Substitutions in an antibody Fv against a NIL domain

The antibody covers a largely hydrophobic surface of β-strands and neighbouring loops on a NIL domain-containing protein from Lactobacillales. All structures and outcomes described here are model predictions, and none comes from an experiment.

Target sequence: ALVHNLKDNEVFARLSYVGYTTDEPLIAGLFRDFNVTANILYGNIEILQETPVGSLLVILSGESAQLKAALGTLRDHHVTVELIKGGQSL

Starting Fv: VH: QVQLVQSGAEVKKPGASVKVSCKASGYTYTYQATHWVRQAPGQGLEWMGWIIIKSGKTNYAQKFQGRVTMTRDTSISTAYMELSRLRSDDTAVYYCARNNNIFEHLVDRVIDYWGQGTLVTVSS VL: DIQMTQSPSSLSASVGDRVTITCRASQSVDYFLNWYQQKPGKAPKLLIYAIEVLQSGVPSRFSGSGSGTDFTLTISSLQPEDFATYYCQQGYSSPITFGQGTKVEIK

Predicted structure:
Amino acid sequence: ALVHNLKDNEVFARLSYVGYTTDEPLIAGLFRDFNVTANILYGNIEILQETPVGSLLVILSGESAQLKAALGTLRDHHVTVELIKGGQSL
Amino acid sequence: QVQLVQSGAEVKKPGASVKVSCKASGYTYTYQATHWVRQAPGQGLEWMGWIIIKSGKTNYAQKFQGRVTMTRDTSISTAYMELSRLRSDDTAVYYCARNNNIFEHLVDRVIDYWGQGTLVTVSS
Amino acid sequence: DIQMTQSPSSLSASVGDRVTITCRASQSVDYFLNWYQQKPGKAPKLLIYAIEVLQSGVPSRFSGSGSGTDFTLTISSLQPEDFATYYCQQGYSSPITFGQGTKVEIK
Repeated sequence: ALVHNLKDNEVFARLSYVGYTTDEPLIAGLFRDFNVTANILYGNIEILQETPVGSLLVILSGESAQLKAALGTLRDHHVTVELIKGGQSL
Repeated sequence: QVQLVQSGAEVKKPGASVKVSCKASGYTYTYQATHWVRQAPGQGLEWMGWIIIKSGKTNYAQKFQGRVTMTRDTSISTAYMELSRLRSDDTAVYYCARNNNIFEHLVDRVIDYWGQGTLVTVSS
Repeated sequence: DIQMTQSPSSLSASVGDRVTITCRASQSVDYFLNWYQQKPGKAPKLLIYAIEVLQSGVPSRFSGSGSGTDFTLTISSLQPEDFATYYCQQGYSSPITFGQGTKVEIK
């Protein structure tokens, strides 16, 4: 598969979390804290066995070390990070 | 699991109007857009517009501007599409289809779920 | 308006064949390129969104790829249930537009 629209400083990821609320403040904080920007392509909430699970499809952009730190912060806040494309050094 | 159930087939004369309903089942906390897409016999898919269920905001394809009206009744989870001044070339299957999104500005990017379609036949 | 042109308009293939359908947009659609499957008499079904992400329940033999203006849907090993018409669709800008469709028939 071709990783065409994905630049060297970008990762294509799915971010998953339990709950009905967006992690918009957490996502906005990535820019403030790490100079990492997020282009959100899709977001939904599904009920799995009576548990709400939110999902965001994003392109994250930033310097490699900052991207790694940003992903760690997301995981510390109980966000599951699935790297779909890019981010081999993360 | 989202299901969309549309009203039954209609036969209309030129000049008349038709109103197709689309009832959604399933609970959601997201913004929802109901898209209307039609398909003439043997032809491809043609987008007509969308309505955002919560706000009632609409966006119509230019081709249908002035002839289409999309509305909804949130109390019964139902969206409606009304097409006026019907012509024979409006004969098509009319689909409602839905996108759910946490972000309202993204409800028009993908169409996740489709109703079964409503055949509207316009003949003299 | 963004024009979506699919190729070929139809094809015949045998079970087990690798099938490739292309879609070209008249201008960049970023990541907002989706694929749908429609069987005769049925509503379309979303297969792939954001160029390459499979919708839940879609078999892994389906894959999407491409960039900017040129996109490909691939069925790695065609199955009898894959007889259908396939449509690409851009969601980048209004109006939303579909390709004209590619009908896949089994020999």

Numbering runs sequentially along each chain. Antibody residues are marked heavy or light, and unmarked residues belong to the target. Each variant is built on and compared with the incumbent, the best design so far, and its substitutions carry forward only if it takes that place.

What happens with heavy I102V in CDR-H3 and light Y49M in the framework? The pair comes out ahead in the prediction and becomes the incumbent. Valine keeps the backbone hydrogen bond to G43 and the packing along G43, N44 and I45, but leaves T22. Methionine still lies against Y42 and L57, without tyrosine's hydrogen bond to R14. Slimmer hydrophobic side chains may fit better, though neither can be credited alone.

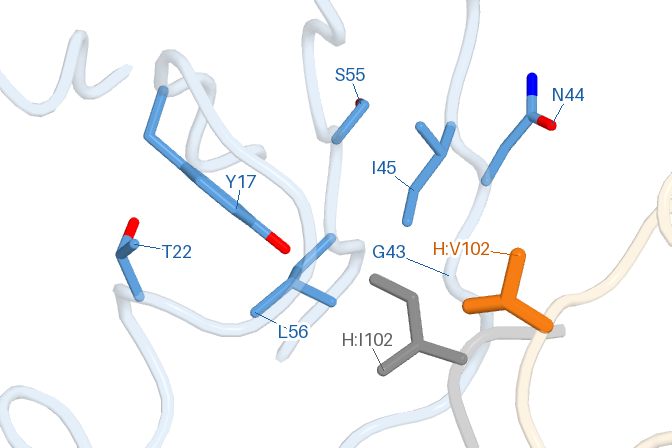
Heavy I102V near G43, N44 and I45, with the old side chain gray, the new one orange and target residues blue. The close-ups each come from a single predicted structure, whose polar contacts are dashed; the text follows the consensus of the predictions, so the two can differ.

How do heavy Y29F in CDR-H1 and heavy V110I in CDR-H3 fare? Predicted binding is weaker. Tyrosine rests on I45, whereas phenylalanine, lacking only the hydroxyl, finds no stable contact. Isoleucine meets Y42 as valine does, so the detached CDR-H1 ring is a plausible cause.

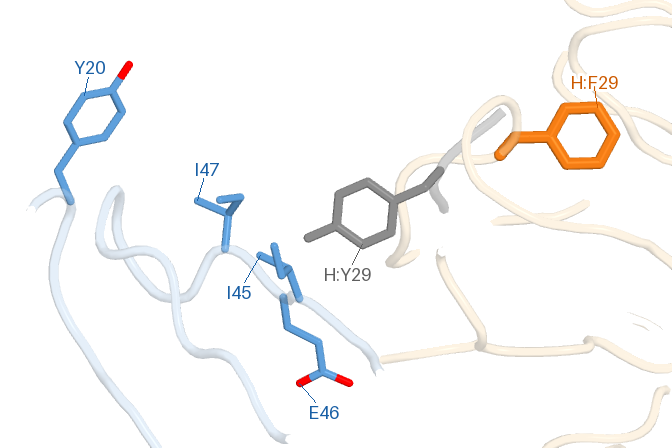
Heavy Y29F with Y20, I45 and I47.

What about heavy N100S in CDR-H3 with light A50L in CDR-L2? The prediction is about level, so the incumbent stays. Serine, like asparagine, only grazes Y42, G43 and N44. Leucine reaches L41 and L57, which alanine does not, but heavy D112 loses its packing on Y42.

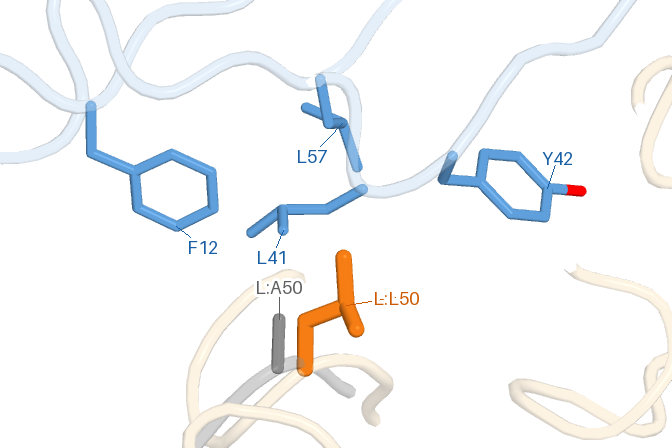
Light A50L with F12, L41 and L57.

Does light E52F, in CDR-L2, make a difference? Predicted affinity hardly changes. Glutamate touches F12 and I84 and forms a salt bridge with K85, while phenylalanine lies against F12 and K85. Aromatic packing may roughly repay the lost charge pair.

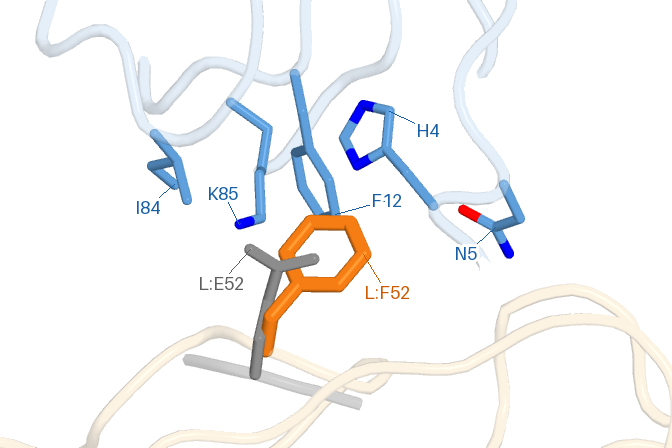
Light E52F with F12, I84 and K85.

What follows from heavy V110L with light Y31N in CDR-L1? This variant is expected to enhance affinity and becomes the incumbent. Leucine stays on Y42. Where tyrosine leans on H4, L41 and I59, asparagine hydrogen-bonds to the backbone of A1 and V3 and nestles against L2, V3 and L41. A small amide seems well suited to the exposed backbone of the target's N-terminus.

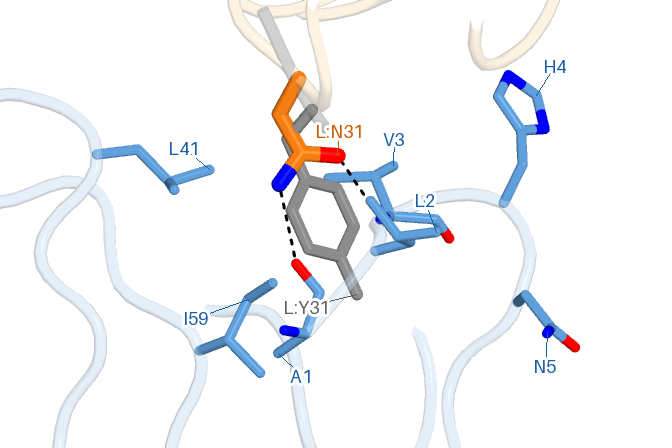
Light Y31N with A1, V3, H4 and L41.

How does heavy Y113F in CDR-H3 combine with light N31F? The pair falls behind in the prediction. Heavy 113 loses its hydrogen bond to E46 along with its hydroxyl. Phenylalanine at light 31 covers L41 and I59 but cannot bond to the N-terminal backbone. Either loss could matter.

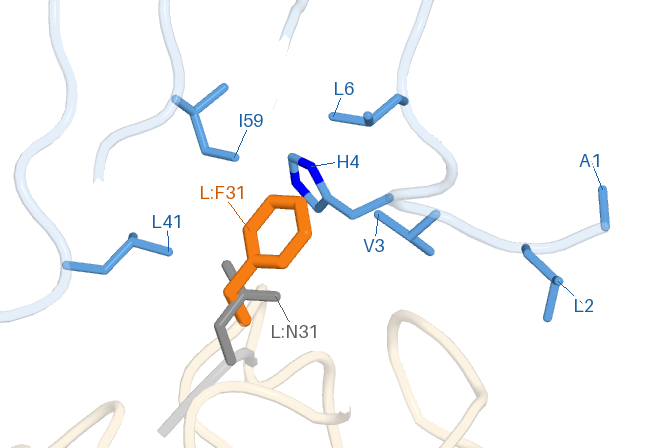
Light N31F with A1, V3, L41 and I59.

What do light M49Y and, in CDR-L2, light V53F do together? Predicted binding is far weaker. Tyrosine touches Y42 and L57 as methionine does, and phenylalanine adds I84 to valine's contact with F12. However, heavy V102 loses its backbone bond to G43, suggesting that the added bulk shifts the Fv on the target.

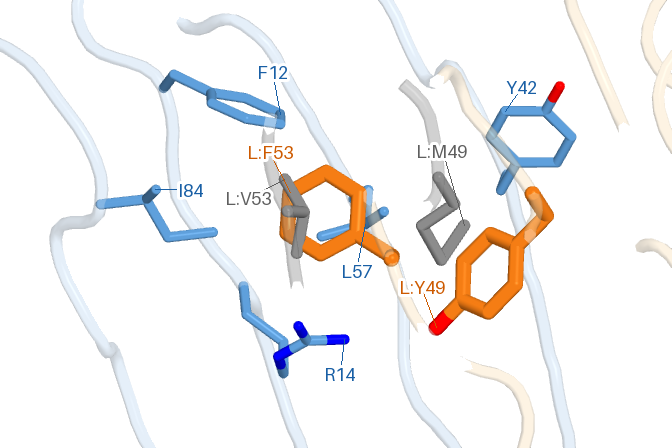
Light M49Y and V53F with F12, Y42, L57 and I84.

And light N31Y on its own? It is expected to reduce affinity. The ring contacts V3, H4, L41 and I59, but the hydrogen bonds to A1 and V3 disappear. This isolated substitution suggests that those bonds are worth more than aromatic packing here.

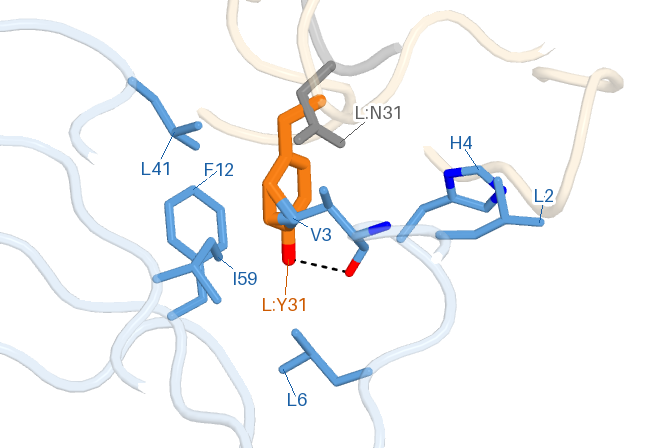
Light N31Y with V3, H4, L41 and I59.

What comes of heavy Y29V with heavy V102K? The prediction shows little change. Valine at heavy 29 keeps tyrosine's contact with I45. Lysine gives up the backbone bond to G43, but still lies along N44 and I45, and its amine forms a hydrogen bond to Y17 and a salt bridge with D23, which may compensate.

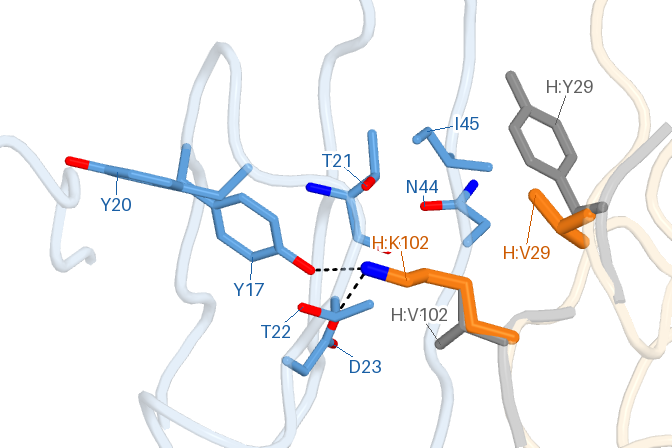
Heavy V102K and Y29V with Y17, D23 and I45.

Where do heavy R109K and heavy D112P, both in CDR-H3, leave the design? It is about even with the incumbent in the prediction. Lysine, like arginine, only brushes L41. Proline removes a hydrogen bond to Y42 but also a negative charge close to E46, and these effects may offset each other.

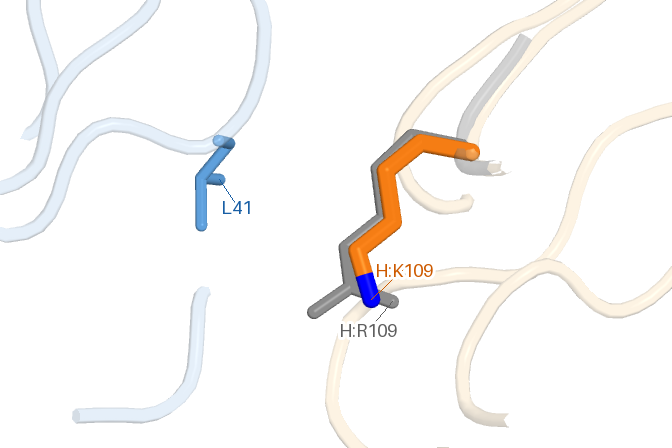
Heavy R109K beside L41.

What is the effect of light F32I, in CDR-L1? Predicted binding is much stronger, and this becomes the incumbent. Phenylalanine packs against L41, while isoleucine reaches both L41 and Y42. The heavy chain gains too: heavy N99 hydrogen-bonds to N44, heavy N100 meets I45 and heavy Y29 reaches I47. The compact, branched side chain probably lets the Fv settle better along this strand.

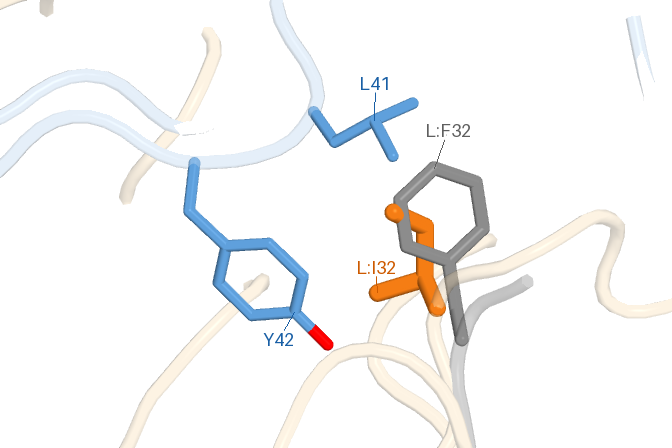
Light F32I with L41 and Y42.

How does heavy L110K compare? Predicted affinity is essentially unchanged. Lysine packs against Y42 as leucine does, presumably through its hydrocarbon stem, and adds a hydrogen bond to N44. That bond may merely offset the cost of bringing a charge into the interface.

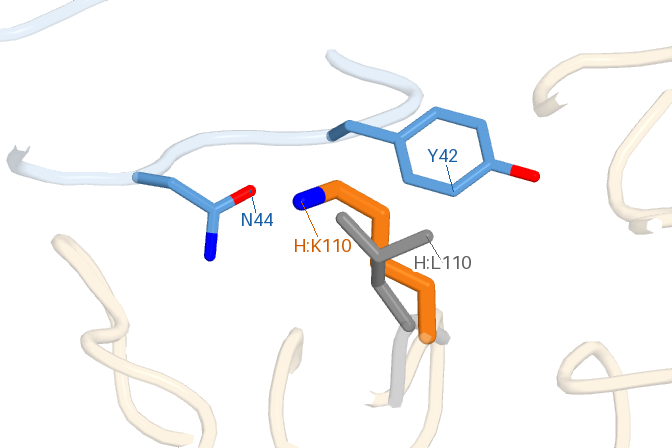
Heavy L110K with Y42 and N44.

What happens with heavy V102G and heavy L106N, both in CDR-H3? The variant comes out far behind in the prediction. Valine bonds to the G43 backbone and now packs from T22 across to I45 and L56, whereas glycine only skims G43 and N44. Polar asparagine abandons leucine's contact with Y42. The loop appears to lose its hydrophobic footing.

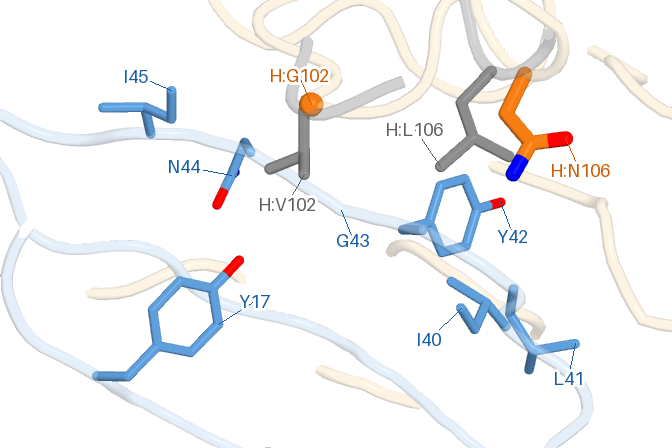
Heavy V102G and L106N with Y42, G43, N44 and I45.

What about heavy Y29S with heavy L110P? A large drop in affinity is expected. Short serine loses tyrosine's contacts with Y20, I45 and I47. Proline still touches Y42 but may distort CDR-H3, where heavy N99 loses its bond to N44 and heavy N100 its backbone bond to I45.

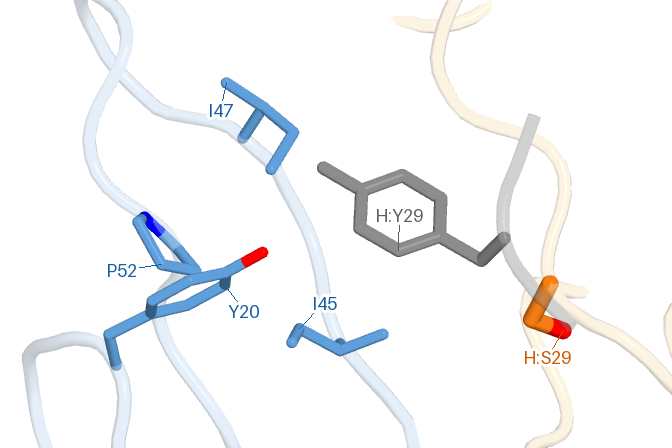
Heavy Y29S with Y20, I45 and I47.

How do light I32P and light N34D, both in CDR-L1, perform? Predicted binding is much weaker. Proline keeps Y42 but lets go of L41. Aspartate preserves asparagine's hydrogen bond and packing with Y42, yet puts a charge beside that ring. The lost packing, the charge or a constrained backbone could each contribute.

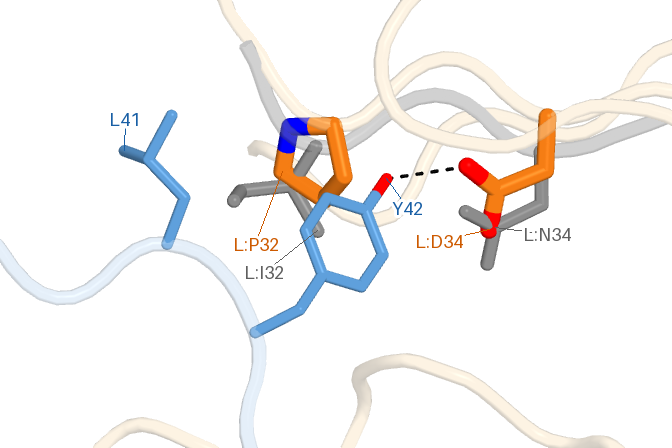
Light I32P and N34D with L41 and Y42.

What results from heavy V102S with heavy L106V? The pair is expected to reduce affinity sharply. Serine retains none of valine's packing or its G43 bond, and the shorter side chain at heavy 106 leaves Y42 and only grazes I40. Heavy Y29 also slips off I45 and I47, suggesting a wider shift.

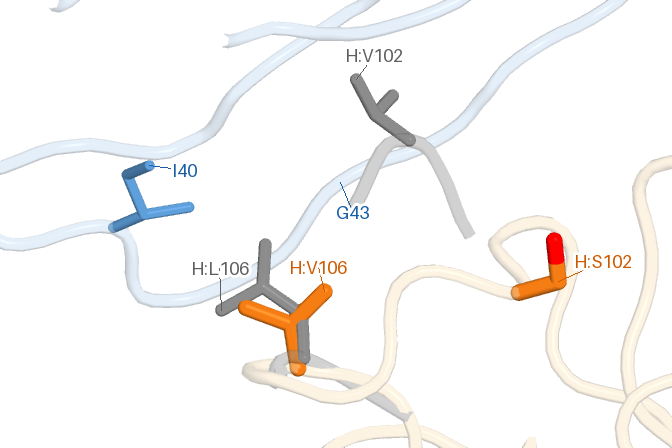
Heavy V102S and L106V with I40 and G43, the old binder laid onto the new pose.

And heavy Y29F with heavy L106T? This variant lands far behind in the prediction. Phenylalanine fails to hold tyrosine's place on Y20, I45 and I47, while threonine trades leucine's packing on Y42 for glancing contact with I40 and L41. The bonds from heavy N99 to N44 and heavy N100 to I45 also go, and the two substitutions' shares cannot be separated.

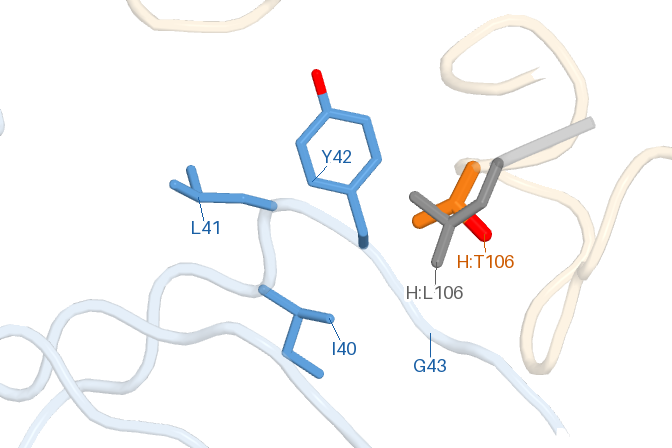
Heavy L106T with I40, L41 and Y42.

The best design overall carries heavy I102V and V110L with light Y31N, F32I and Y49M. It comes out far ahead of the start in the prediction, with a confidently modelled interface.

Its sequence: VH: QVQLVQSGAEVKKPGASVKVSCKASGYTYTYQATHWVRQAPGQGLEWMGWIIIKSGKTNYAQKFQGRVTMTRDTSISTAYMELSRLRSDDTAVYYCARNNNVFEHLVDRLIDYWGQGTLVTVSS VL: DIQMTQSPSSLSASVGDRVTITCRASQSVDNILNWYQQKPGKAPKLLIMAIEVLQSGVPSRFSGSGSGTDFTLTISSLQPEDFATYYCQQGYSSPITFGQGTKVEIK

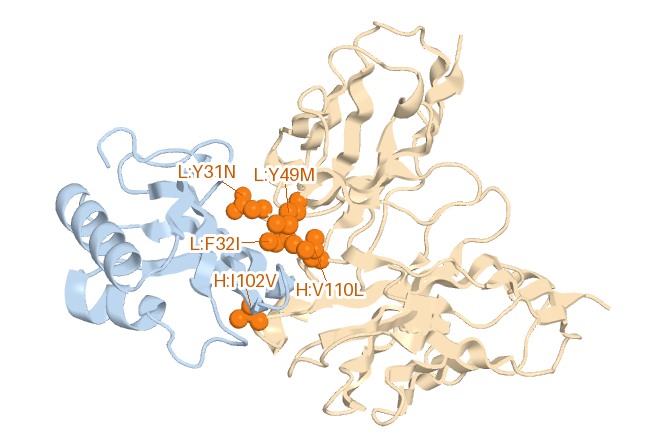
The final complex, with the target pale blue, the Fv pale orange and side chains that differ from the start as orange spheres.

So what does this target want from a binder? The predictions favor a close fit along the strand from I40 to I45, with Y42 surrounded by aliphatic side chains: isoleucine at light 32, the clearest single gain, along with methionine at light 49 and leucine at heavy 106 and 110, the latter replaceable by lysine. They favor asparagine at light 31 for the N-terminal backbone, valine at heavy 102 against G43 to I45, and tyrosine at heavy 29 over Y20, I45 and I47. Hydrogen bonds from heavy N99, heavy N100 and light N34 complete the modelled grip, while light 52 accepts either glutamate or phenylalanine.

The predictions disfavor aromatic rings at light 31 and 32. On evidence from paired substitutions only, they also argue against bulky rings at light 49 and 53 together, glycine or serine at heavy 102, shorter or polar residues at heavy 106, phenylalanine or serine at heavy 29, and proline at heavy 110 or light 32.